# Shaping a nanobody against thioredoxin-like protein 4A

An arginine stands on one of the target's helices, offering a positive charge and a long stem for aromatic rings to lean against. Beside it spreads a patch rich in phenylalanine and methionine. This is our site on thioredoxin-like protein 4A from Colletotrichum. Every structure and every effect on binding here comes from a model's predictions, with nothing measured at the bench.

The target: MGSIVIPHLNSGWHVDQAILSEEERLVVIRFGRDADPSCMQQDEVLYRISERVKNFAVIYVCDIDQVPDFNQMYELYDPCTIMFFFRNKHMMVDFGTGNNNKVRRRHNPS

The starting nanobody: EVQLVESGGGLVQAGGSLRLSCVASGITSRLFFMAWYRQPPGNERDWVATILGEKTFYADSVKGRFTVSRDNAKNTLYLQMNSLEPEDTATYYCWDFFNDIWGQGTLVTVSS

Co-folded model of the target and the binder:
Amino acid sequence: MGSIVIPHLNSGWHVDQAILSEEERLVVIRFGRDADPSCMQQDEVLYRISERVKNFAVIYVCDIDQVPDFNQMYELYDPCTIMFFFRNKHMMVDFGTGNNNKVRRRHNPS
Amino acid sequence: EVQLVESGGGLVQAGGSLRLSCVASGITSRLFFMAWYRQPPGNERDWVATILGEKTFYADSVKGRFTVSRDNAKNTLYLQMNSLEPEDTATYYCWDFFNDIWGQGTLVTVSS
């Protein structure tokens, strides 16, 4: 539902371009599968808030089977992972219980 | 359940300073991704500032005057407002990205 309407990044190149195209906004990418229940739940939240955050963030989804380019690099082993990127750097989030919102210091183009 | 409670609003003269607090209760993401919004009288709610991890983002109208910060030990988000202008008059709300919840707001009135 929300997953259908959120912009999809369909290749490693598209992921790279989305992250590199934003100088002042946060890039939010949900890695996972549209049909996975945890992704569906998360995508509904992401869609609902997308207009609210537009001044400082842009939101995408990416299928980890179709675009496996980042799976090992960002340790995308969970069914649903939300990553945050700012100025070509990703950020790791630790929720203390295994929620995998990941942030790193620099995005490496595939 | 996560709840957000803002405080610290009040009446202040133009040029003055005020620090708002937003106390979170319940399970949170350690205030990792939080924002401040404000609603001027008779207007829609506008974005003010965002904190994401160690990164902060500001609307152009408040850049250089407002500072968002976080104290995880106290589960509290702050908005330090300096050089206040009458146009800063609004009800200020904190917002938690992951839970998509708002506080009840705290009114700031800046008089000339």
């Amino acid at each position: 539902m929300g997953s259908i309407v959120i912009p999809h990044l369909n290749s490693g190149w598209h992921v790279d371009q989305a992250i590199l195209s934003e100088e002042e906004r946060l890039v939010v990418i949900r890695f996972g599968r549209d049909a996975d229940p945890s992704c569906m739940q998360q995508d509904e939240v992401l869609y609902r808030i997308s207009e609210r955050v537009k001044n400082f963030a842009v939101i995408y989804v990416c299928d980890i089977d179709q675009v496996p380019d980042f799976n090992q690099m960002y340790e995308l082993y969970d069914p649903c992972t939300i990553m945050f990127f700012f100025r070509n750097k990703h950020m790791m989030v630790d929720f203390g219980t295994g929620n995998n919102n990941k942030v790193r210091r620099r995005h490496n183009p595939s | 359940e996560v709840q957000l409670v803002e405080s610290g609003g009040g009446l202040v003269q133009a040029g003055g300073s005020l620090r708002l607090s937003c106390v979170a209760s319940g399970i949170t993401s350690r205030l990792f991704f939080m924002a401040w919004y404000r609603q001027p009288p008779g207007n829609e709610r506008d974005w003010v500032a965002t904190i994401l991890g160690e990164k902060t983002f500001y609307a152009d109208s408040v850049k250089g005057r407002f500072t968002v910060s976080r104290d995880n030990a106290k589960n509290t988000l702050y908005l330090q407002m300096n050089s206040l202008e009458p146009e800063d008059t609004a009800t200020y709300y904190c917002w938690d990205f992951f839970n998509d919840i708002w506080g009840q707001g705290t009114l700031v009135t800046v008089s000339s």

Numbering runs sequentially along each chain, with no antibody scheme. Our arginine is the target's R52, surrounded by the binder's Y37, W95, D100 and W102. The binder's F33, W47 and T50 meet the target's F56. Mutations are always in the binder, and each variant is compared with the best design so far.

## F97T

F97T comes out level with the starting design in the prediction. In CDR3, the phenylalanine rests against the target's I49 and F84, while threonine only grazes its I49 and V53. The ring seems dispensable, but we keep the original.

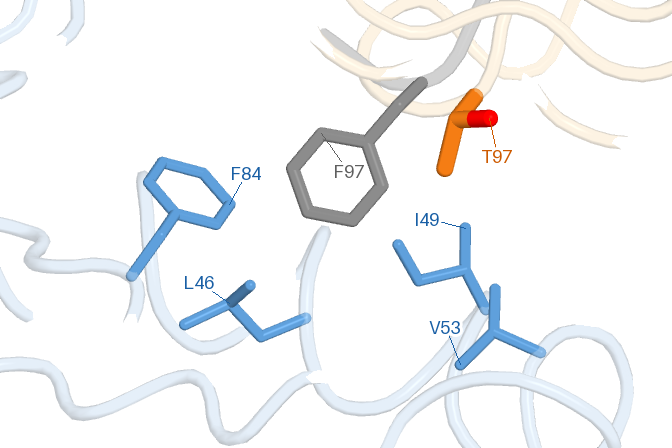
F97T near the target's I49, V53 and F84, with the old side chain gray, the new one orange and target residues blue. Each close-up shows one of several predicted models, with close polar atoms joined by dashes; only those that persist from model to model count as bonds in the text.

## W95Y/F98L

With W95Y/F98L, the design falls behind in the prediction. The binder's W95 spans the target's I49, R52 and V53; tyrosine keeps only R52, adding a hydrogen bond to it. Leucine at 98 retains the target's F95 but loses its F84 and N101. Reduced hydrophobic coverage may be the cost, though we cannot divide it between these CDR3 mutations.

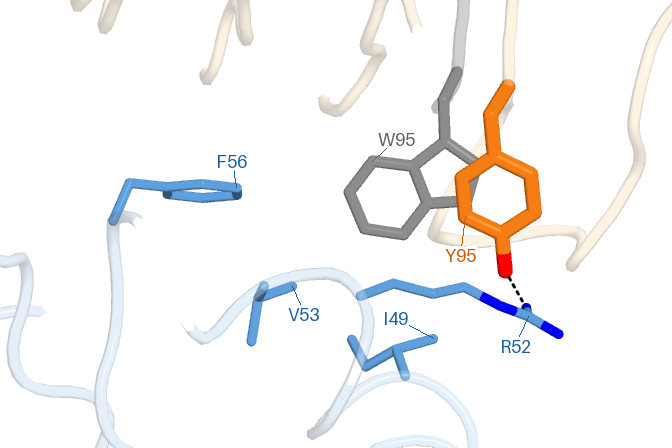
W95Y beside the target's I49, R52 and V53.

## S29K/F57Y

S29K/F57Y also comes out behind. In CDR1, lysine gives up serine's contact with the target's F95. In CDR2, the ring at 57 moves from the target's F86 to its F56. The whole binder shifts, and its Y37 loses a hydrogen bond to the backbone of the target's R52. Either mutation could be responsible.

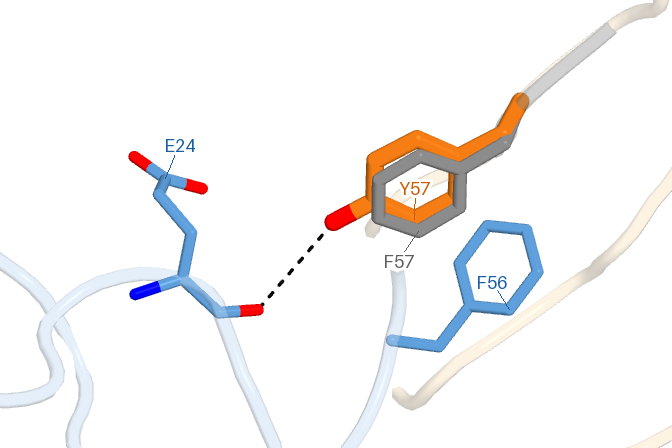
F57Y near the target's E24 and F56, with the old binder laid onto the new pose.

## F98H/D100A

The prediction puts F98H/D100A far behind. The model can no longer place the binder reliably, so we have only the old contacts to read. Alanine removes the charge that forms salt bridges with the target's R48 and R52, and histidine brings polarity to a ring lying against its F84 and F95. Both are plausible costs.

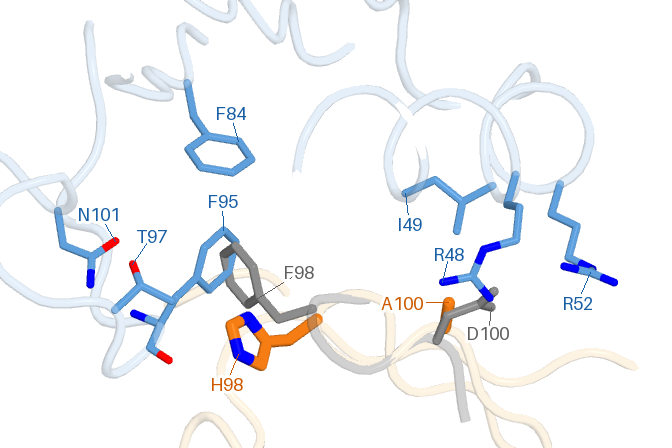
F98H/D100A with the target's R48, R52, F84 and F95.

## F97G

F97G comes out behind in the prediction. Glycine scarcely reaches the target's I49, the pose shifts, and the binder's F33 loses the target's L26 and F84. Since threonine is tolerated here, I infer that CDR3 needs some side chain at 97, perhaps to limit its flexibility.

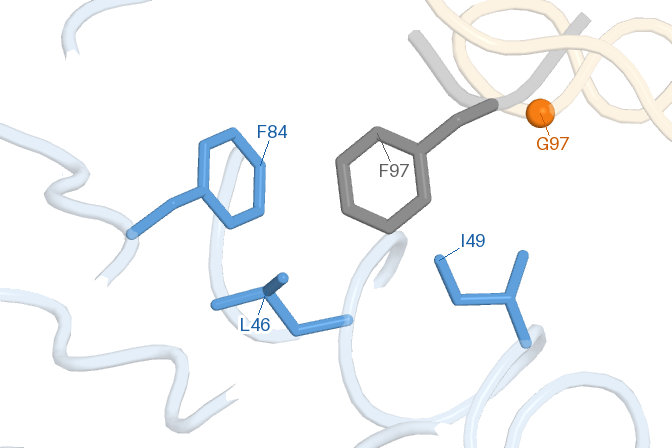
F97G near the target's L46, I49 and F84.

## T50R/L52I

T50R/L52I lands far behind, with no dependable predicted arrangement. Before these CDR2 mutations, the binder's T50 touches the target's F56, and its L52 lies against the target's L26, F84 and M91. A long, charged arginine seems ill suited to this oily surface, but isoleucine's different branching could also matter.

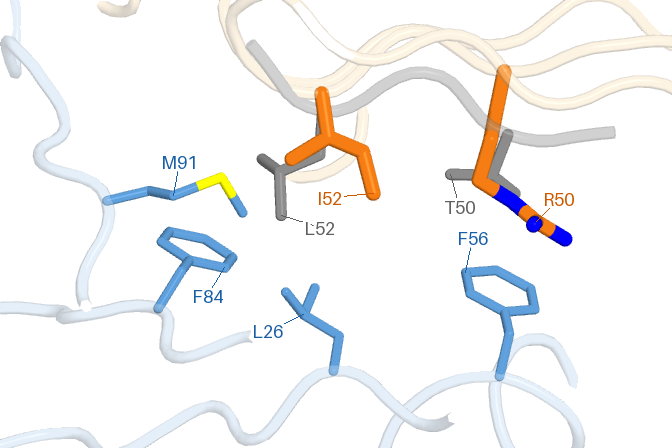
T50R/L52I with the target's L26, F56, F84 and M91.

## F32A/K55I

F32A/K55I comes out ahead in the prediction and becomes the best design so far. In CDR1, position 32 trades contact with the target's V93 for its F95. In CDR2, isoleucine keeps lysine's partners, the target's F86 and M91, without bringing a charge to them. That looks like a better chemical match, though neither mutation is tested alone.

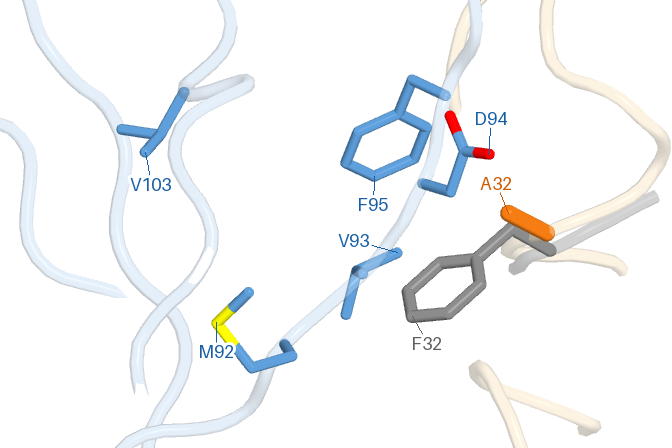
F32A beside the target's V93, D94 and F95.

## T28S

T28S leaves the prediction essentially unchanged. This CDR1 threonine only brushes the target's loop from F95 to T97, and serine just skims the same F95. The lost methyl group apparently does little, and we keep threonine.

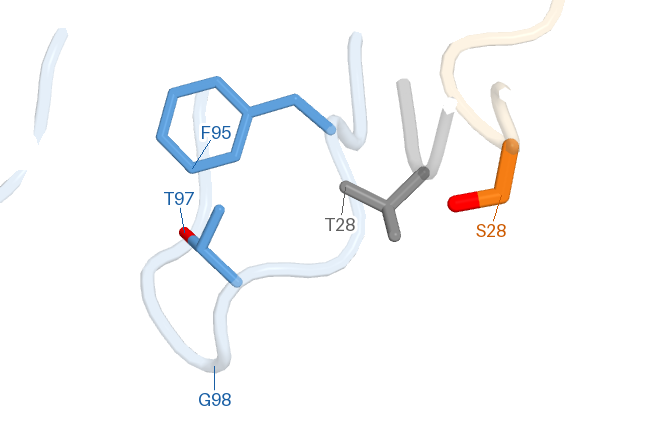
T28S near the target's F95, T97 and G98.

## R30K/L52A

R30K/L52A moves ahead in the prediction, and we carry both mutations forward. In CDR1, lysine preserves arginine's salt bridge to the target's D94. In CDR2, alanine gives up leucine's contacts with the target's L26, F84 and V93 and hardly reaches its M91. The binder's F97 gains the target's V53. Less bulk may let the surfaces settle together, but the contacts do not clearly explain the gain.

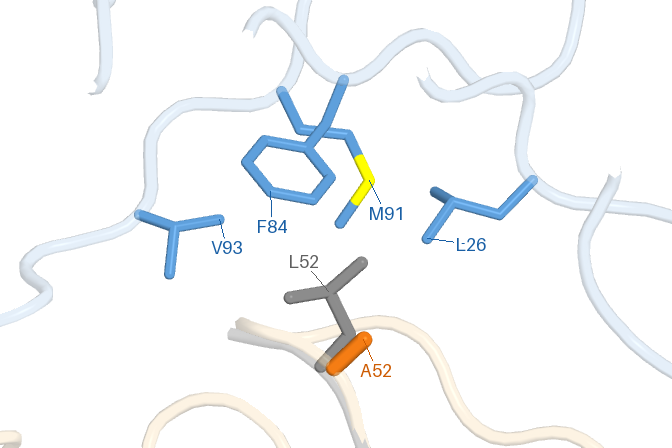
L52A facing the target's L26, F84, M91 and V93.

## S29D/I55L

S29D/I55L ties with the best design so far. Aspartate meets the target's F95, which serine now only grazes, and leucine covers the target's F86 and M91 as isoleucine does. Either hydrophobic shape seems acceptable at 55. We adopt neither mutation.

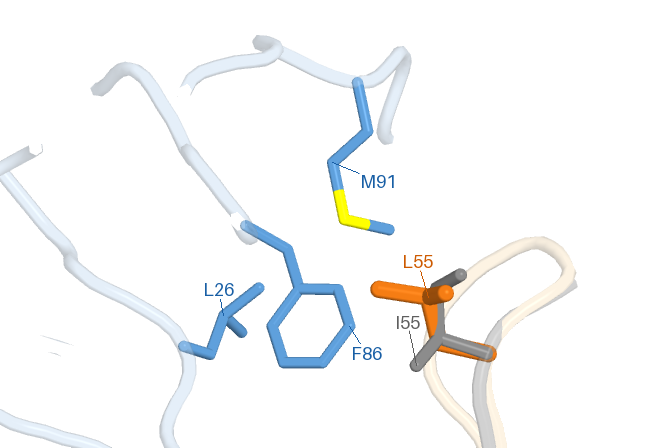
I55L beside the target's L26, F86 and M91.

## S29G

For S29G, the prediction hardly moves. Serine sits at the fringe of the target's D94, F95 and G96, and glycine makes no lasting contact. There seems little to lose here, and serine stays.

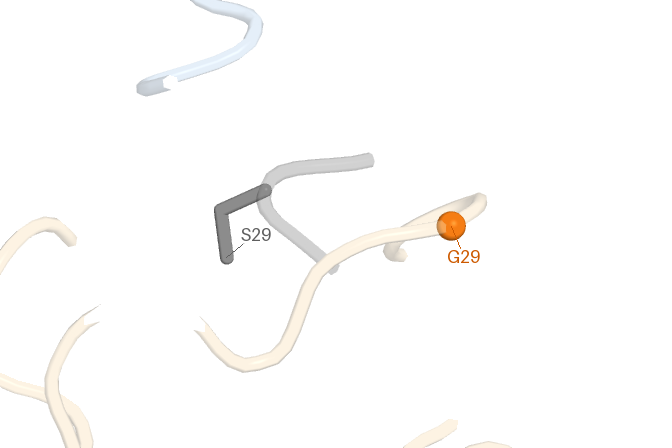
S29G, with the old binder laid onto the new pose and no target residue close enough to draw.

## T50I

T50I comes out behind in the prediction. Both side chains touch the target's F56, and the binder's F97 and F98 even gain the target's L46 and I82, respectively. The contacts do not explain the loss. Perhaps space is tight at 50, or threonine's hydroxyl is useful; either would fit the earlier arginine variant.

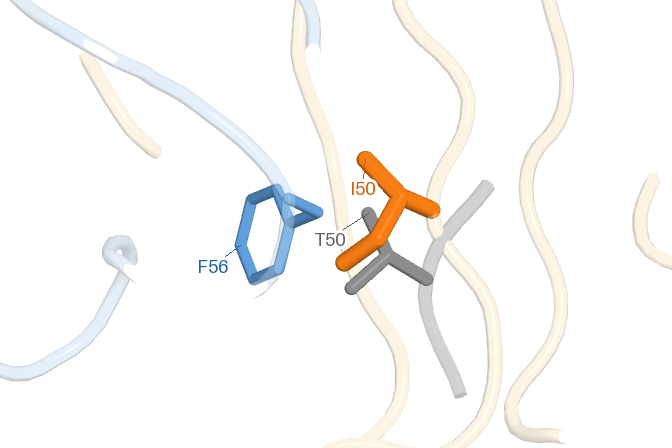
T50I against the target's F56.

## S29A

S29A comes out about even. Alanine drops serine's faint contact with the target's loop, while the binder's K30 picks up the target's G96. As with glycine, the serine hydroxyl appears unimportant, and we leave the design as it is.

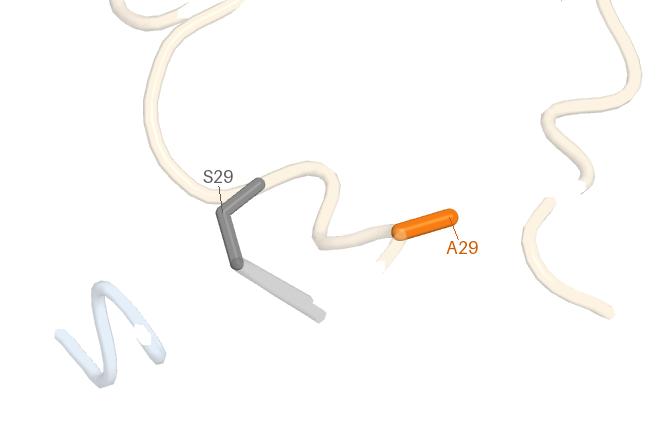
S29A, with the old binder laid onto the new pose and no target residue within drawing range.

## A32L/G53S

The prediction places A32L/G53S neither ahead nor behind. Leucine loses alanine's contact with the target's F95 and finds no stable partner. Serine in CDR2 firms up a marginal contact with the target's M91. These effects may cancel or may both be small, and the pair is set aside.

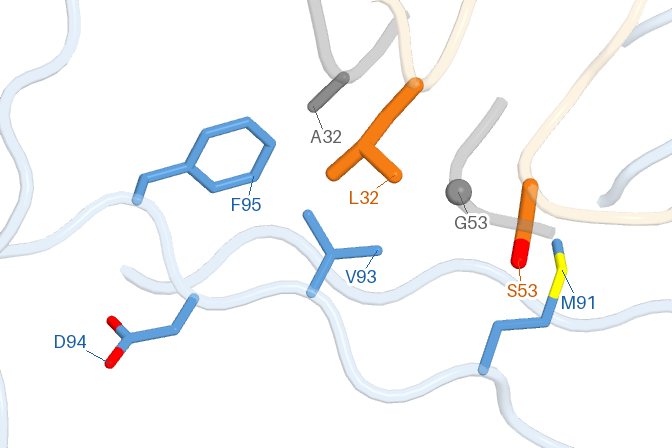
A32L/G53S near the target's M91, V93 and F95.

## F98M

F98M comes out level in the prediction. Methionine keeps the target's F95 but lets go of its F84. A flexible hydrophobic side chain can apparently stand in for the ring, though we retain phenylalanine.

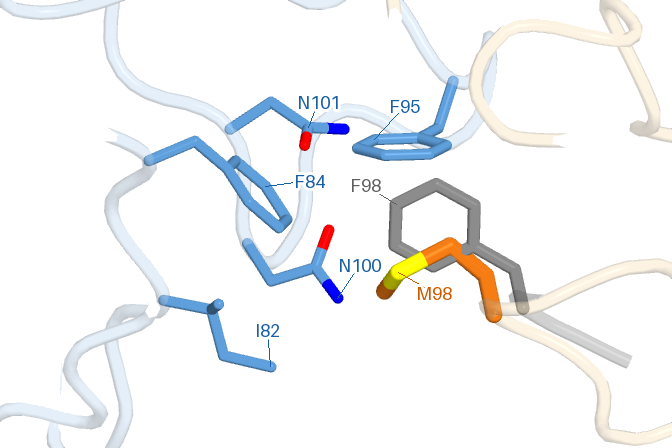
F98M beside the target's F84 and F95.

## A32W

A32W comes out ahead in the prediction and becomes the best design so far. Where alanine touches the target's F95, tryptophan spreads across its F84, M91, M92 and V93 and hydrogen-bonds to the backbone of M92. This mutation stands alone, so it earns the credit. A broad ring with a hydrogen-bond donor probably offers what leucine cannot, perhaps helped by the room left by L52A.

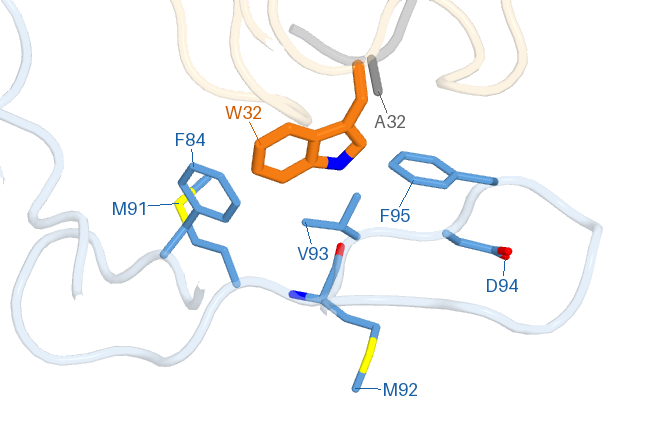
A32W among the target's F84, M91, M92 and V93.

## G26D

G26D makes no appreciable difference to the prediction. Neither glycine nor aspartate holds any contact with the target from this CDR1 position, so the new charge probably faces solvent. Glycine stays.

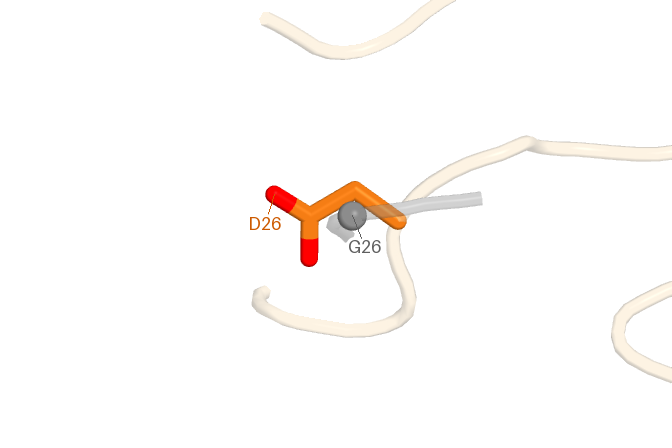
G26D, with no target residue near enough to draw.

## T50I

T50I, now alongside W32, comes out behind again. Position 50 still touches the target's F56, and contacts appear elsewhere, including the binder's W32 with the target's F95 and its D100 with the target's I49. The cause remains unclear, but added contacts evidently do not guarantee a better prediction.

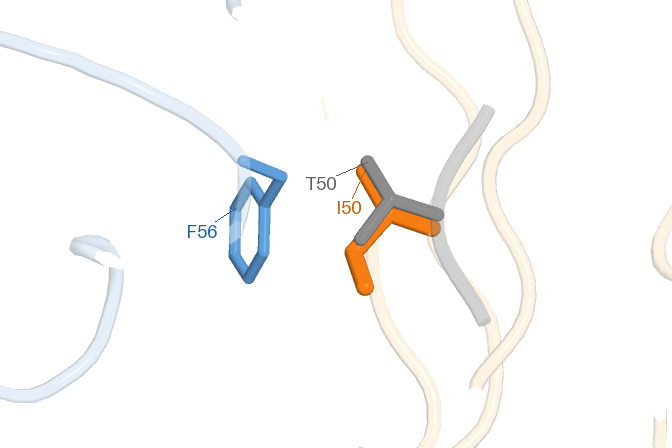
T50I next to the target's F56.

## What this target wants

The best design overall carries R30K/F32W/L52A/K55I. It comes out far ahead of the start in the prediction, with a confidently modelled interface.

Its sequence: EVQLVESGGGLVQAGGSLRLSCVASGITSKLWFMAWYRQPPGNERDWVATIAGEITFYADSVKGRFTVSRDNAKNTLYLQMNSLEPEDTATYYCWDFFNDIWGQGTLVTVSS

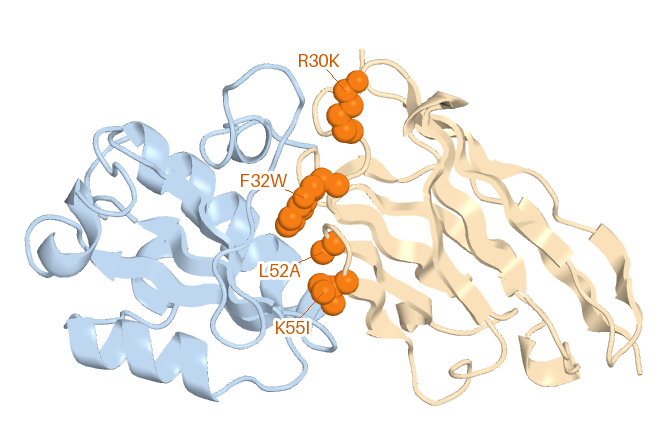
The final complex, with the target pale blue, the binder pale orange and side chains that differ from the start as orange spheres.

The predictions favor broad hydrophobic coverage beside a charged anchor. On the helix, the binder's D100 pairs with the target's R48 and R52, while its Y37, W95 and W102 gather around that R52. On the neighboring patch, the binder's F33, W47 and F57 cover the target's F56.

The clearest preference is tryptophan at binder position 32, reaching the target's F84 and the backbone of its M92. The predictions also favor threonine at 50 and, on evidence from paired mutations, a small residue at 52 and an uncharged hydrophobic one at 55. Position 98 accepts phenylalanine or methionine, and 97 phenylalanine or threonine. The modest changes tried alone at 26, 28 and 29 matter little.

The predictions argue against glycine at 97 and isoleucine at 50. They also discourage W95Y/F98L and S29K/F57Y, and most strongly F98H/D100A and T50R/L52I, although within each pair the blame remains unassigned.